# Editing a minibinder against a lipocalin

Target, a neutrophil gelatinase-associated lipocalin-like protein from Laurasiatheria: MEFQGKWYILGLAGKEIHKEKHSQLKMYTMTYELNEDNSYNVTFVLPWIQRCDHWITTFIPSFQPGQFNLGNIERYPGIQSYTVQVVATDYNQVAMIFFKKAYKNQEFFMVTLYGRTKELTQELKENFISFAKSLGLTDDHIIFPIPNDECIYK

Starting minibinder, 67 residues: DVIIDQNDPNFKEKVKERIKEMAKELGLDLSDLGLSDSDLDGIDFDGMTIPELALFLFWLYYIISNQ

A model of the two together, with the target as the first chain:
């Protein structure tokens, strides 16, 4: 219930990120809508050449509190697991989310910082950086999407 | 607006077609960017986490827009 609704992506971190390459990433949103079967329909909306691309998927709650799995994972050859873990949240303003997959015997992760508004305070920024560094990431693996007014009201 | 559903059995094909459409809208050929049809066929969009997919799509947008 409380996790439902729109979240702005205030920060991203992961070894696939290179600040020089990805520094122009526009802030996008994730919207969580609870279904009757307790799965979530998750829509992320990307600003894309003067229009908005809506990307839809399904997350299914696992036994672990605050953890979700990708729905219909059996259709994706090579995916051995795909989990989404809420690491920390106050539910009303911010959340820190850990995305992990095991794909073709390799593990990958990314961390995102969710906000209910576009505001990134210095405290939130420093907390996110500290968490990312605790996972072995460096400053070069951490970016903060550029706030914008595209697609936010759609 | 475009709607692309990861639950669609044709998701990978729809992603590839969307990427080609974006390039064409800017008058570009993806092969000139080093992304032929076979290169796109080699990318496993089905296996990407949402942040990975967002990263990849925004990177493509940046490259396409700076031609």
């Amino acid at each position: 219930m409380e996790f439902q609704g729109k979240w702005y992506i205030l920060g991203l971190a992961g070894k696939e990120i290179h600040k020089e390459k990805h520094s122009q990433l526009k802030m996008y949103t994730m919207t969580y809508e609870l279904n009757e079967d307790n799965s979530y329909n998750v829509t992320f909306v990307l600003p894309w050449i003067q229009r908005c691309d809506h990307w839809i998927t399904t997350f299914i709650p696992s036994f672990q509190p605050g953890q979700f799995n990708l729905g219909n994972i059996e259709r994706y050859p090579g995916i051995q697991s795909y989990t989404v873990q809420v690491v920390a949240t106050d539910y009303n303003q911010v959340a820190m989310i850990f995305f992990k997959k095991a794909y073709k015997n390799q593990e990958f992760f990314m961390v995102t910082l969710y906000g209910r508004t576009k505001e990134l305070t210095q405290e939130l920024k420093e907390n996110f950086i500290s968490f990312a560094k605790s996972l072995g990431l460096t400053d070069d693996h951490i970016i903060f999407p550029i706030p914008n007014d595209e697609c936010i009201y759609k | 607006d475009v709607i692309i559903d990861q639950n669609d059995p044709n998701f990978k094909e729809k992603v590839k077609e969307r990427i080609k459409e974006m390039a064409k809208e800017l008058g570009l050929d993806l092969s000139d960017l080093g992304l032929s049809d076979s290169d796109l066929d080699g990318i496993d969009f089905d296996g990407m986490t949402i942040p990975e997919l967002a990263l990849f799509l925004f990177w493509l947008y940046y490259i396409i827009s700076n031609q």

## The site

The binder's N-terminal strand paired with target residues C52 to I56 through backbone hydrogen bonds. Its first helix covered target W48, I49 and W55, while its third helix lay across the target's sheet, including Y28, M30, F44 and L46. All structures and changes in binding described here were predicted, not measured.

Each mutant was built on, and compared with, the best design so far, called the template.

## W59Y

The prediction for W59Y was flat binding. In the third helix, tyrosine kept tryptophan's contact with target K21 and also reached H22, to no evident advantage. The template was unchanged.

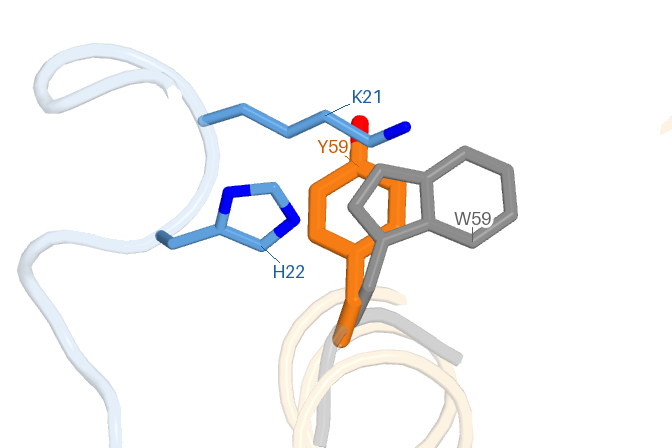
W59Y beside target K21 and H22, with the old side chain gray, the new one orange and target residues blue. Here and below, any dashes link polar atoms that lie close in one sampled model; the text counts only contacts that most of the models share.

## I50D

What I50D produced was essentially unaltered predicted binding. This third-helix isoleucine lay against target M30, F44, T57 and F59. Aspartate held on to M30, F44 and a backbone hydrogen bond to target Y82, but its side chain formed no hydrogen bond with the target. The edit was not kept.

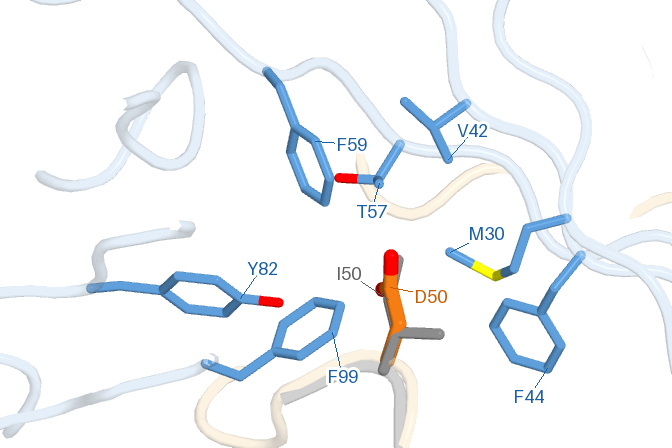
I50D among target M30, F44, T57, F59 and Y82.

## E21R

When E21R was introduced, modelled binding held steady. The first-helix glutamate only grazed target R51, and arginine found no lasting partner, which probably explains why reversing the charge mattered little. The template kept E21.

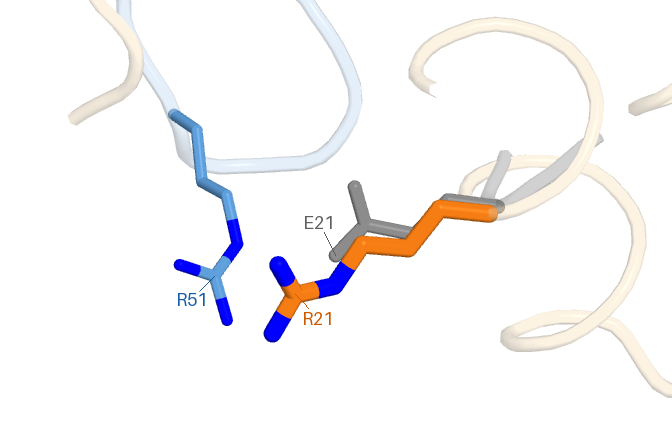
E21R near target R51.

## I3V, D29E and F58Q

The predicted interaction between the target and the I3V, D29E, F58Q mutant benefited, and this became the template. In the third helix, glutamine gave up phenylalanine's packing on target Y28 and P47 but hydrogen-bonded to the backbone of K26. The strand's new valine still touched target I56, and binder loop position 29 stayed clear of the interface. The new hydrogen bond is a plausible contributor, although no edit was tested alone.

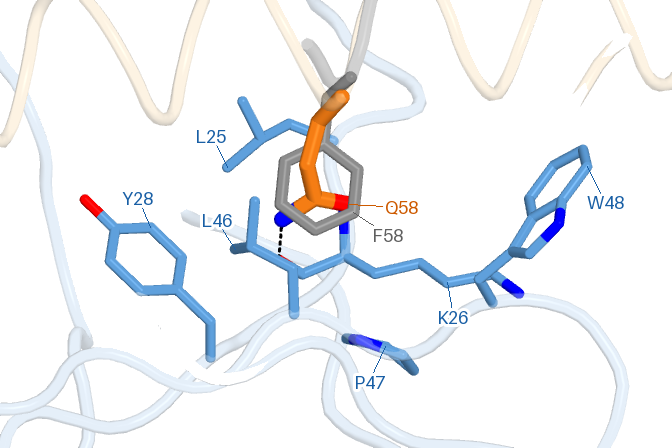
F58Q beside target L25, K26, Y28, L46 and P47.

## W59Y

Assessed on the new template, W59Y was predicted to perform like it. Tyrosine again added target H22 to the K21 contact, while binder Q58 stopped packing against target K26. Tryptophan stayed.

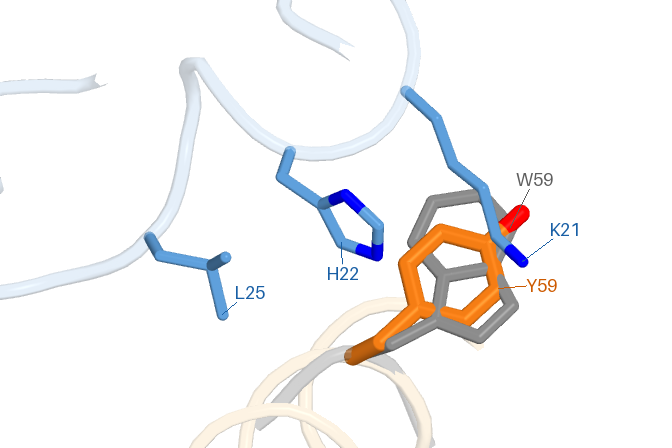
W59Y with target K21, H22 and L25.

## I63L

Engineered into the template, I63L preserved computed binding. Neither isomer made a persistent target contact from this third-helix position, and the edit was set aside.

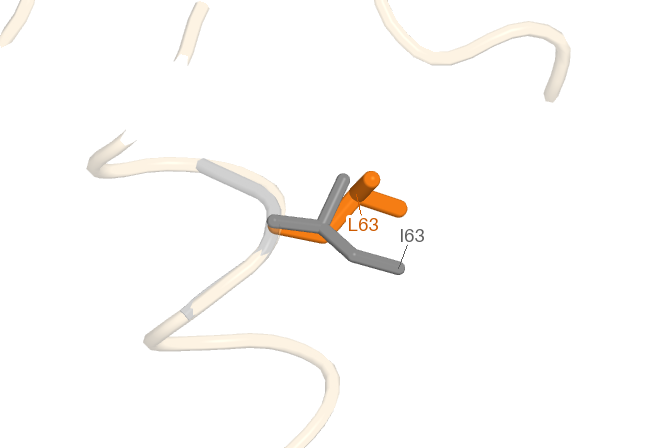
I63L, with no target residue close enough to draw.

## V3L, P9G and L26Y

For V3L, P9G and L26Y together, predicted binding was down, and none was kept. Each position retained its target neighbours: I56 for the strand leucine, a glancing R75 for the loop glycine, and W48 and I49 for the first-helix tyrosine. These contacts do not explain the decline, though glycine may have loosened a loop that proline had stiffened.

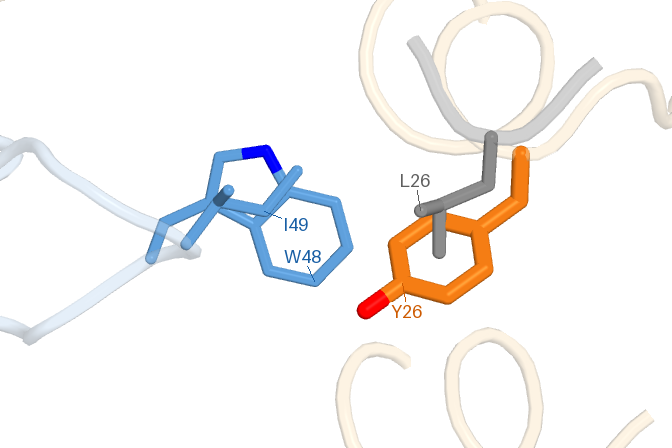
L26Y against target W48 and I49.

## V2I, E25K and D44V

What V2I, E25K and D44V produced was far weaker predicted binding. In the first helix, lysine replaced a salt bridge to target R51 with like charges side by side, and a hydrogen bond to target W48 disappeared. In the loop, valine lost aspartate's hydrogen bond and packing with target Y103. The strand isoleucine maintained backbone pairing and added contact with target R51. The lost polar interactions seem the likeliest cause, but their shares cannot be separated. The template stood.

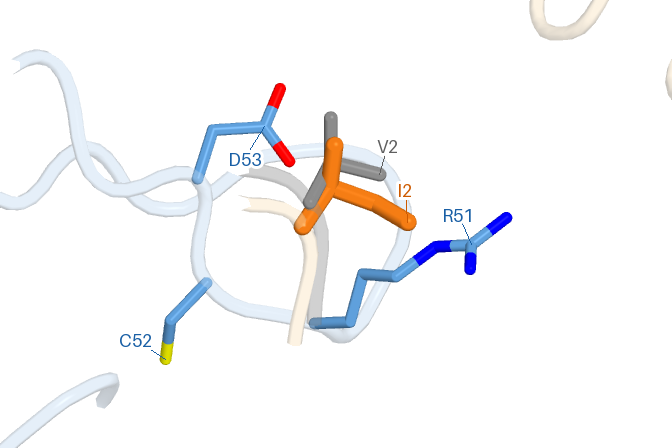
V2I alongside target R51, C52 and D53.

## I4V, L53W and W59D

When I4V, L53W and W59D were introduced, modelled binding declined, so all were dropped. The smaller strand valine and the bulkier third-helix tryptophan both still touched target W55, perhaps with a poorer fit. Binder D59 exchanged packing on target K21 for a hydrogen bond to H22. The contacts singled out no culprit.

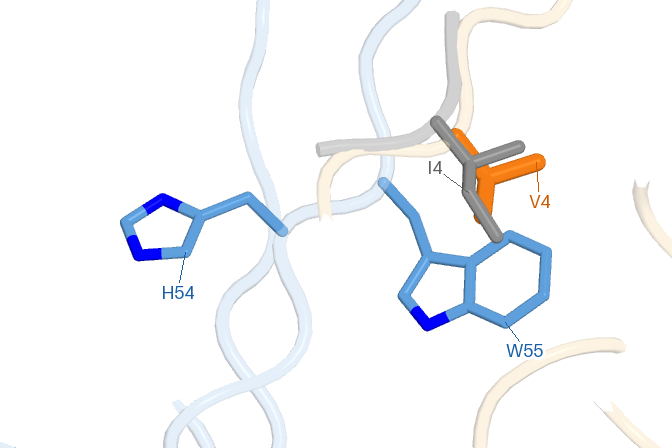
I4V beside target H54 and W55.

## Q6R

The predicted interaction with the target benefited from Q6R, which joined the template. In the loop after the strand, arginine lost glutamine's hydrogen bond to target T57, but reached L70 and added a backbone hydrogen bond to R75. Its longer side chain may have helped seat the loop in this template.

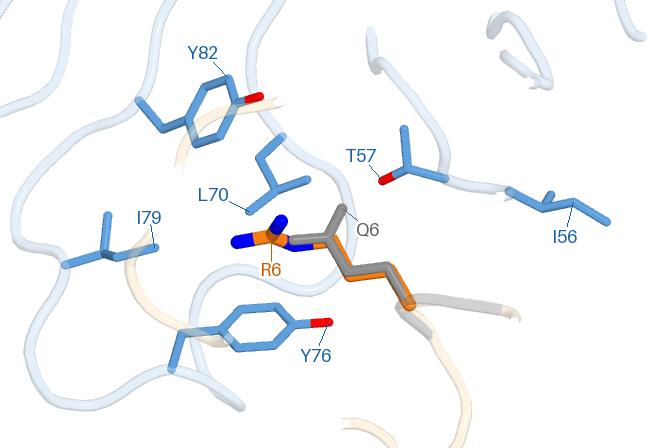
Q6R among target I56, T57, L70 and Y76.

## I4K

On assessment, I4K fell far short of the template in predicted binding and was discarded. Lysine preserved the backbone bonds to target H54 and I56 and still lay on W55. However, that ring was also covered by hydrophobic binder residues such as F11 and L53, and placing a charge in this cluster was probably costly.

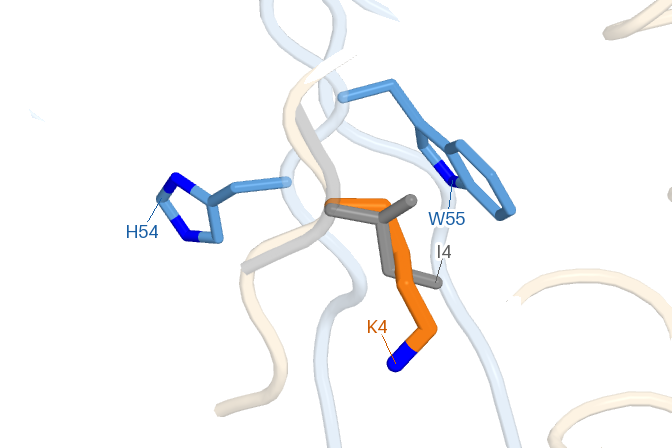
I4K next to target H54 and W55.

## I50D

Engineered into the current template, I50D tightened predicted binding and was carried forward. Aspartate surrendered packing on target V42 and F59, but now its side chain hydrogen-bonded to target T57 and Y82. Hydroxyl partners can offset the cost of burying a carboxylate. These bonds had been absent when the same edit was neutral in the starting design, suggesting that the intervening edits had changed its surroundings.

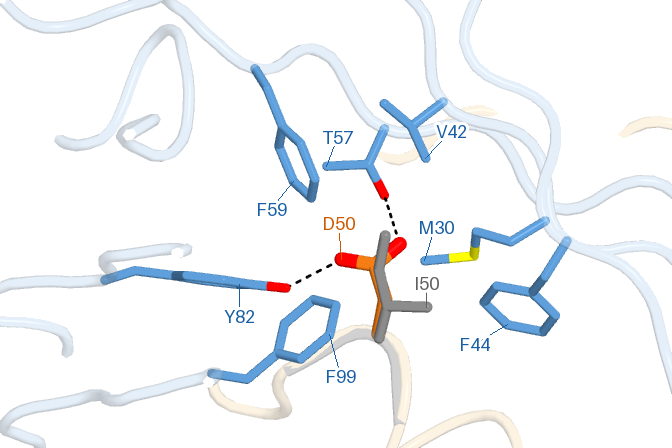
I50D surrounded by target M30, V42, F44, T57, F59 and Y82.

## D44M

The call for D44M was that predicted binding went down. Methionine lost the loop's hydrogen bond and packing with target Y103 and only brushed P77, while the binder shifted on the target. Together with the earlier mutant containing D44V, this suggests that aspartate anchored the loop. The template kept D44.

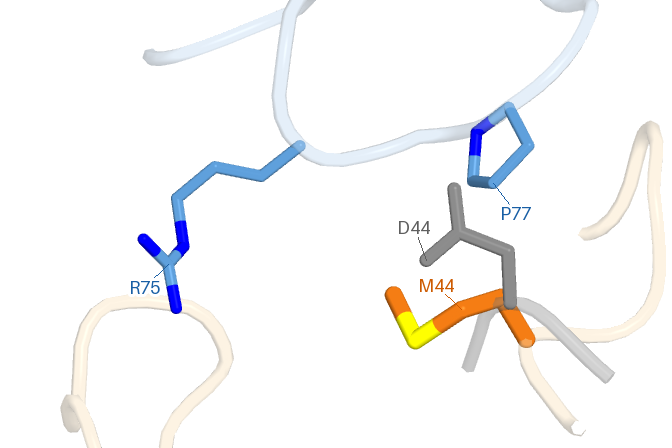
D44M near target R75 and P77, with the old binder laid onto the new pose.

## D50Y

What D50Y produced was much weaker computed binding. Tyrosine hydrogen-bonded to the backbone of target I56 but forfeited the side-chain bonds to T57 and Y82. Since isoleucine had been tolerated without those bonds, the ring's bulk probably added to the penalty. Aspartate remained.

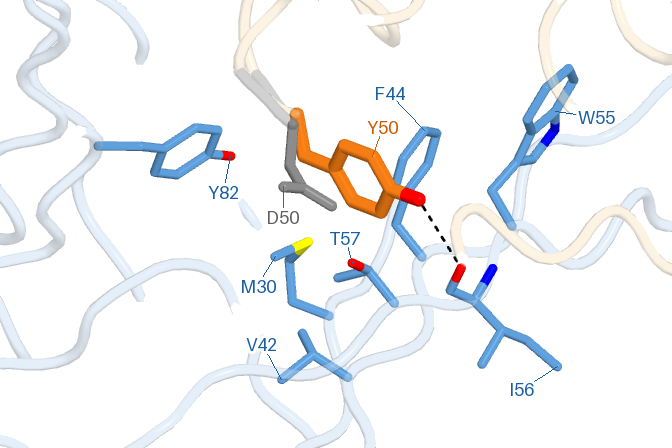
D50Y among target F44, I56, T57 and Y82.

## N7D

When N7D was introduced, predicted binding held steady. The similarly shaped aspartate retained this loop position's hydrogen bonds to target T58, N72 and Y76, losing only a backbone bond to R75. The template kept asparagine.

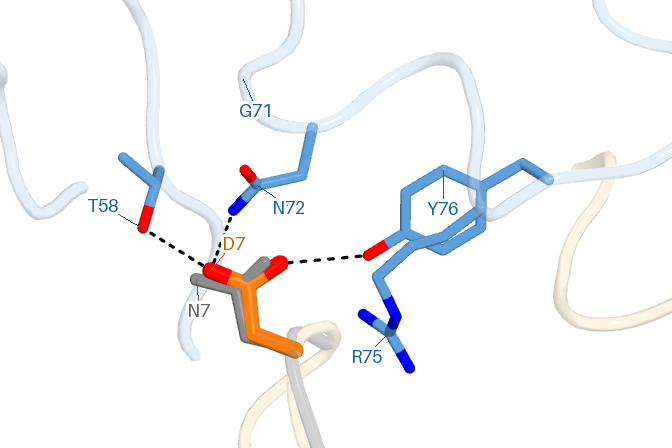
N7D with target T58, N72, R75 and Y76.

## M22W

The modelled interaction between the target and the M22W mutant suffered, and methionine stayed. Tryptophan maintained the first helix's contact with target W48 and added a hydrogen bond to D53. However, binder L26 lost target I49 and binder L53 lost target W55, so the large ring may have disturbed nearby packing.

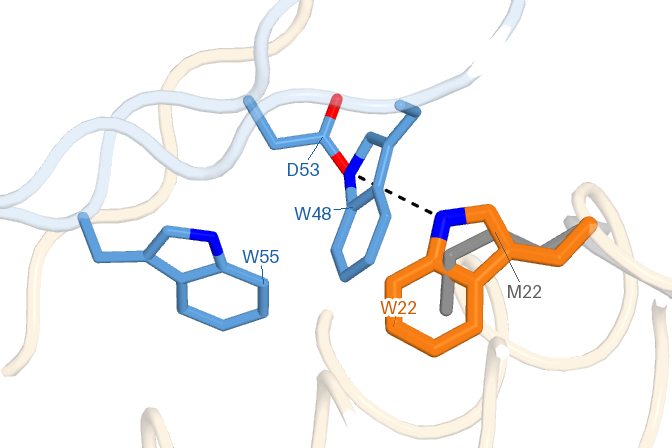
M22W beside target W48, D53 and W55.

## R6Q

Assessed against the template, the reversion R6Q showed similar predicted binding, so arginine was retained. Glutamine still packed against target T57 and Y76 but lost the hydrogen bonds to them. Arginine's earlier advantage apparently depended on context, perhaps fading once binder D50 also engaged target T57.

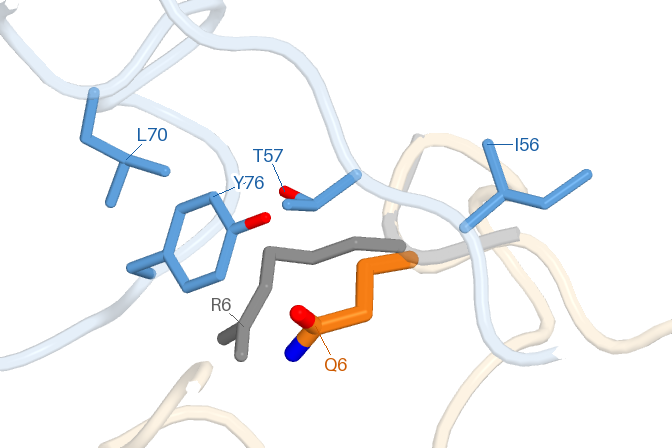
R6Q among target I56, T57, L70 and Y76.

## The final design

The best design carried I3V, Q6R, D29E, I50D and F58Q. It was predicted to bind far better than the start, with a confidently modelled interface.

Final sequence: DVVIDRNDPNFKEKVKERIKEMAKELGLELSDLGLSDSDLDGIDFDGMTDPELALFLQWLYYIISNQ

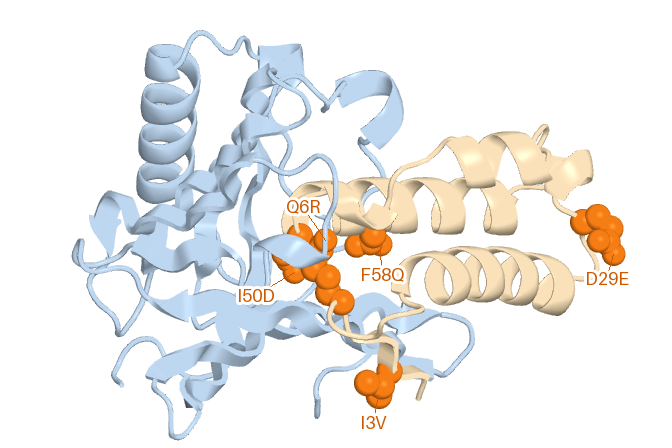
The final complex, with the target pale blue, the binder pale orange and side chains that differ from the start as orange spheres.

## What this target wants from a binder

The predictions favored a strand paired with target H54 and I56, with hydrophobic side chains, notably binder I4, around target W55. They also favored small polar anchors: binder D44 against target Y103, and binder D50 where it could bond to target T57 and Y82. Arginine at binder position 6 helped in one background, though glutamine later matched it. Support for binder Q58 by the target's K26 backbone, and for binder E25 opposite target R51, came only from combined edits.

On the binder, the predictions disfavored lysine at position 4, methionine at 44, and large aromatic rings at 22 or 50. The substitutions tried singly at positions 7, 21, 59 and 63 made little difference.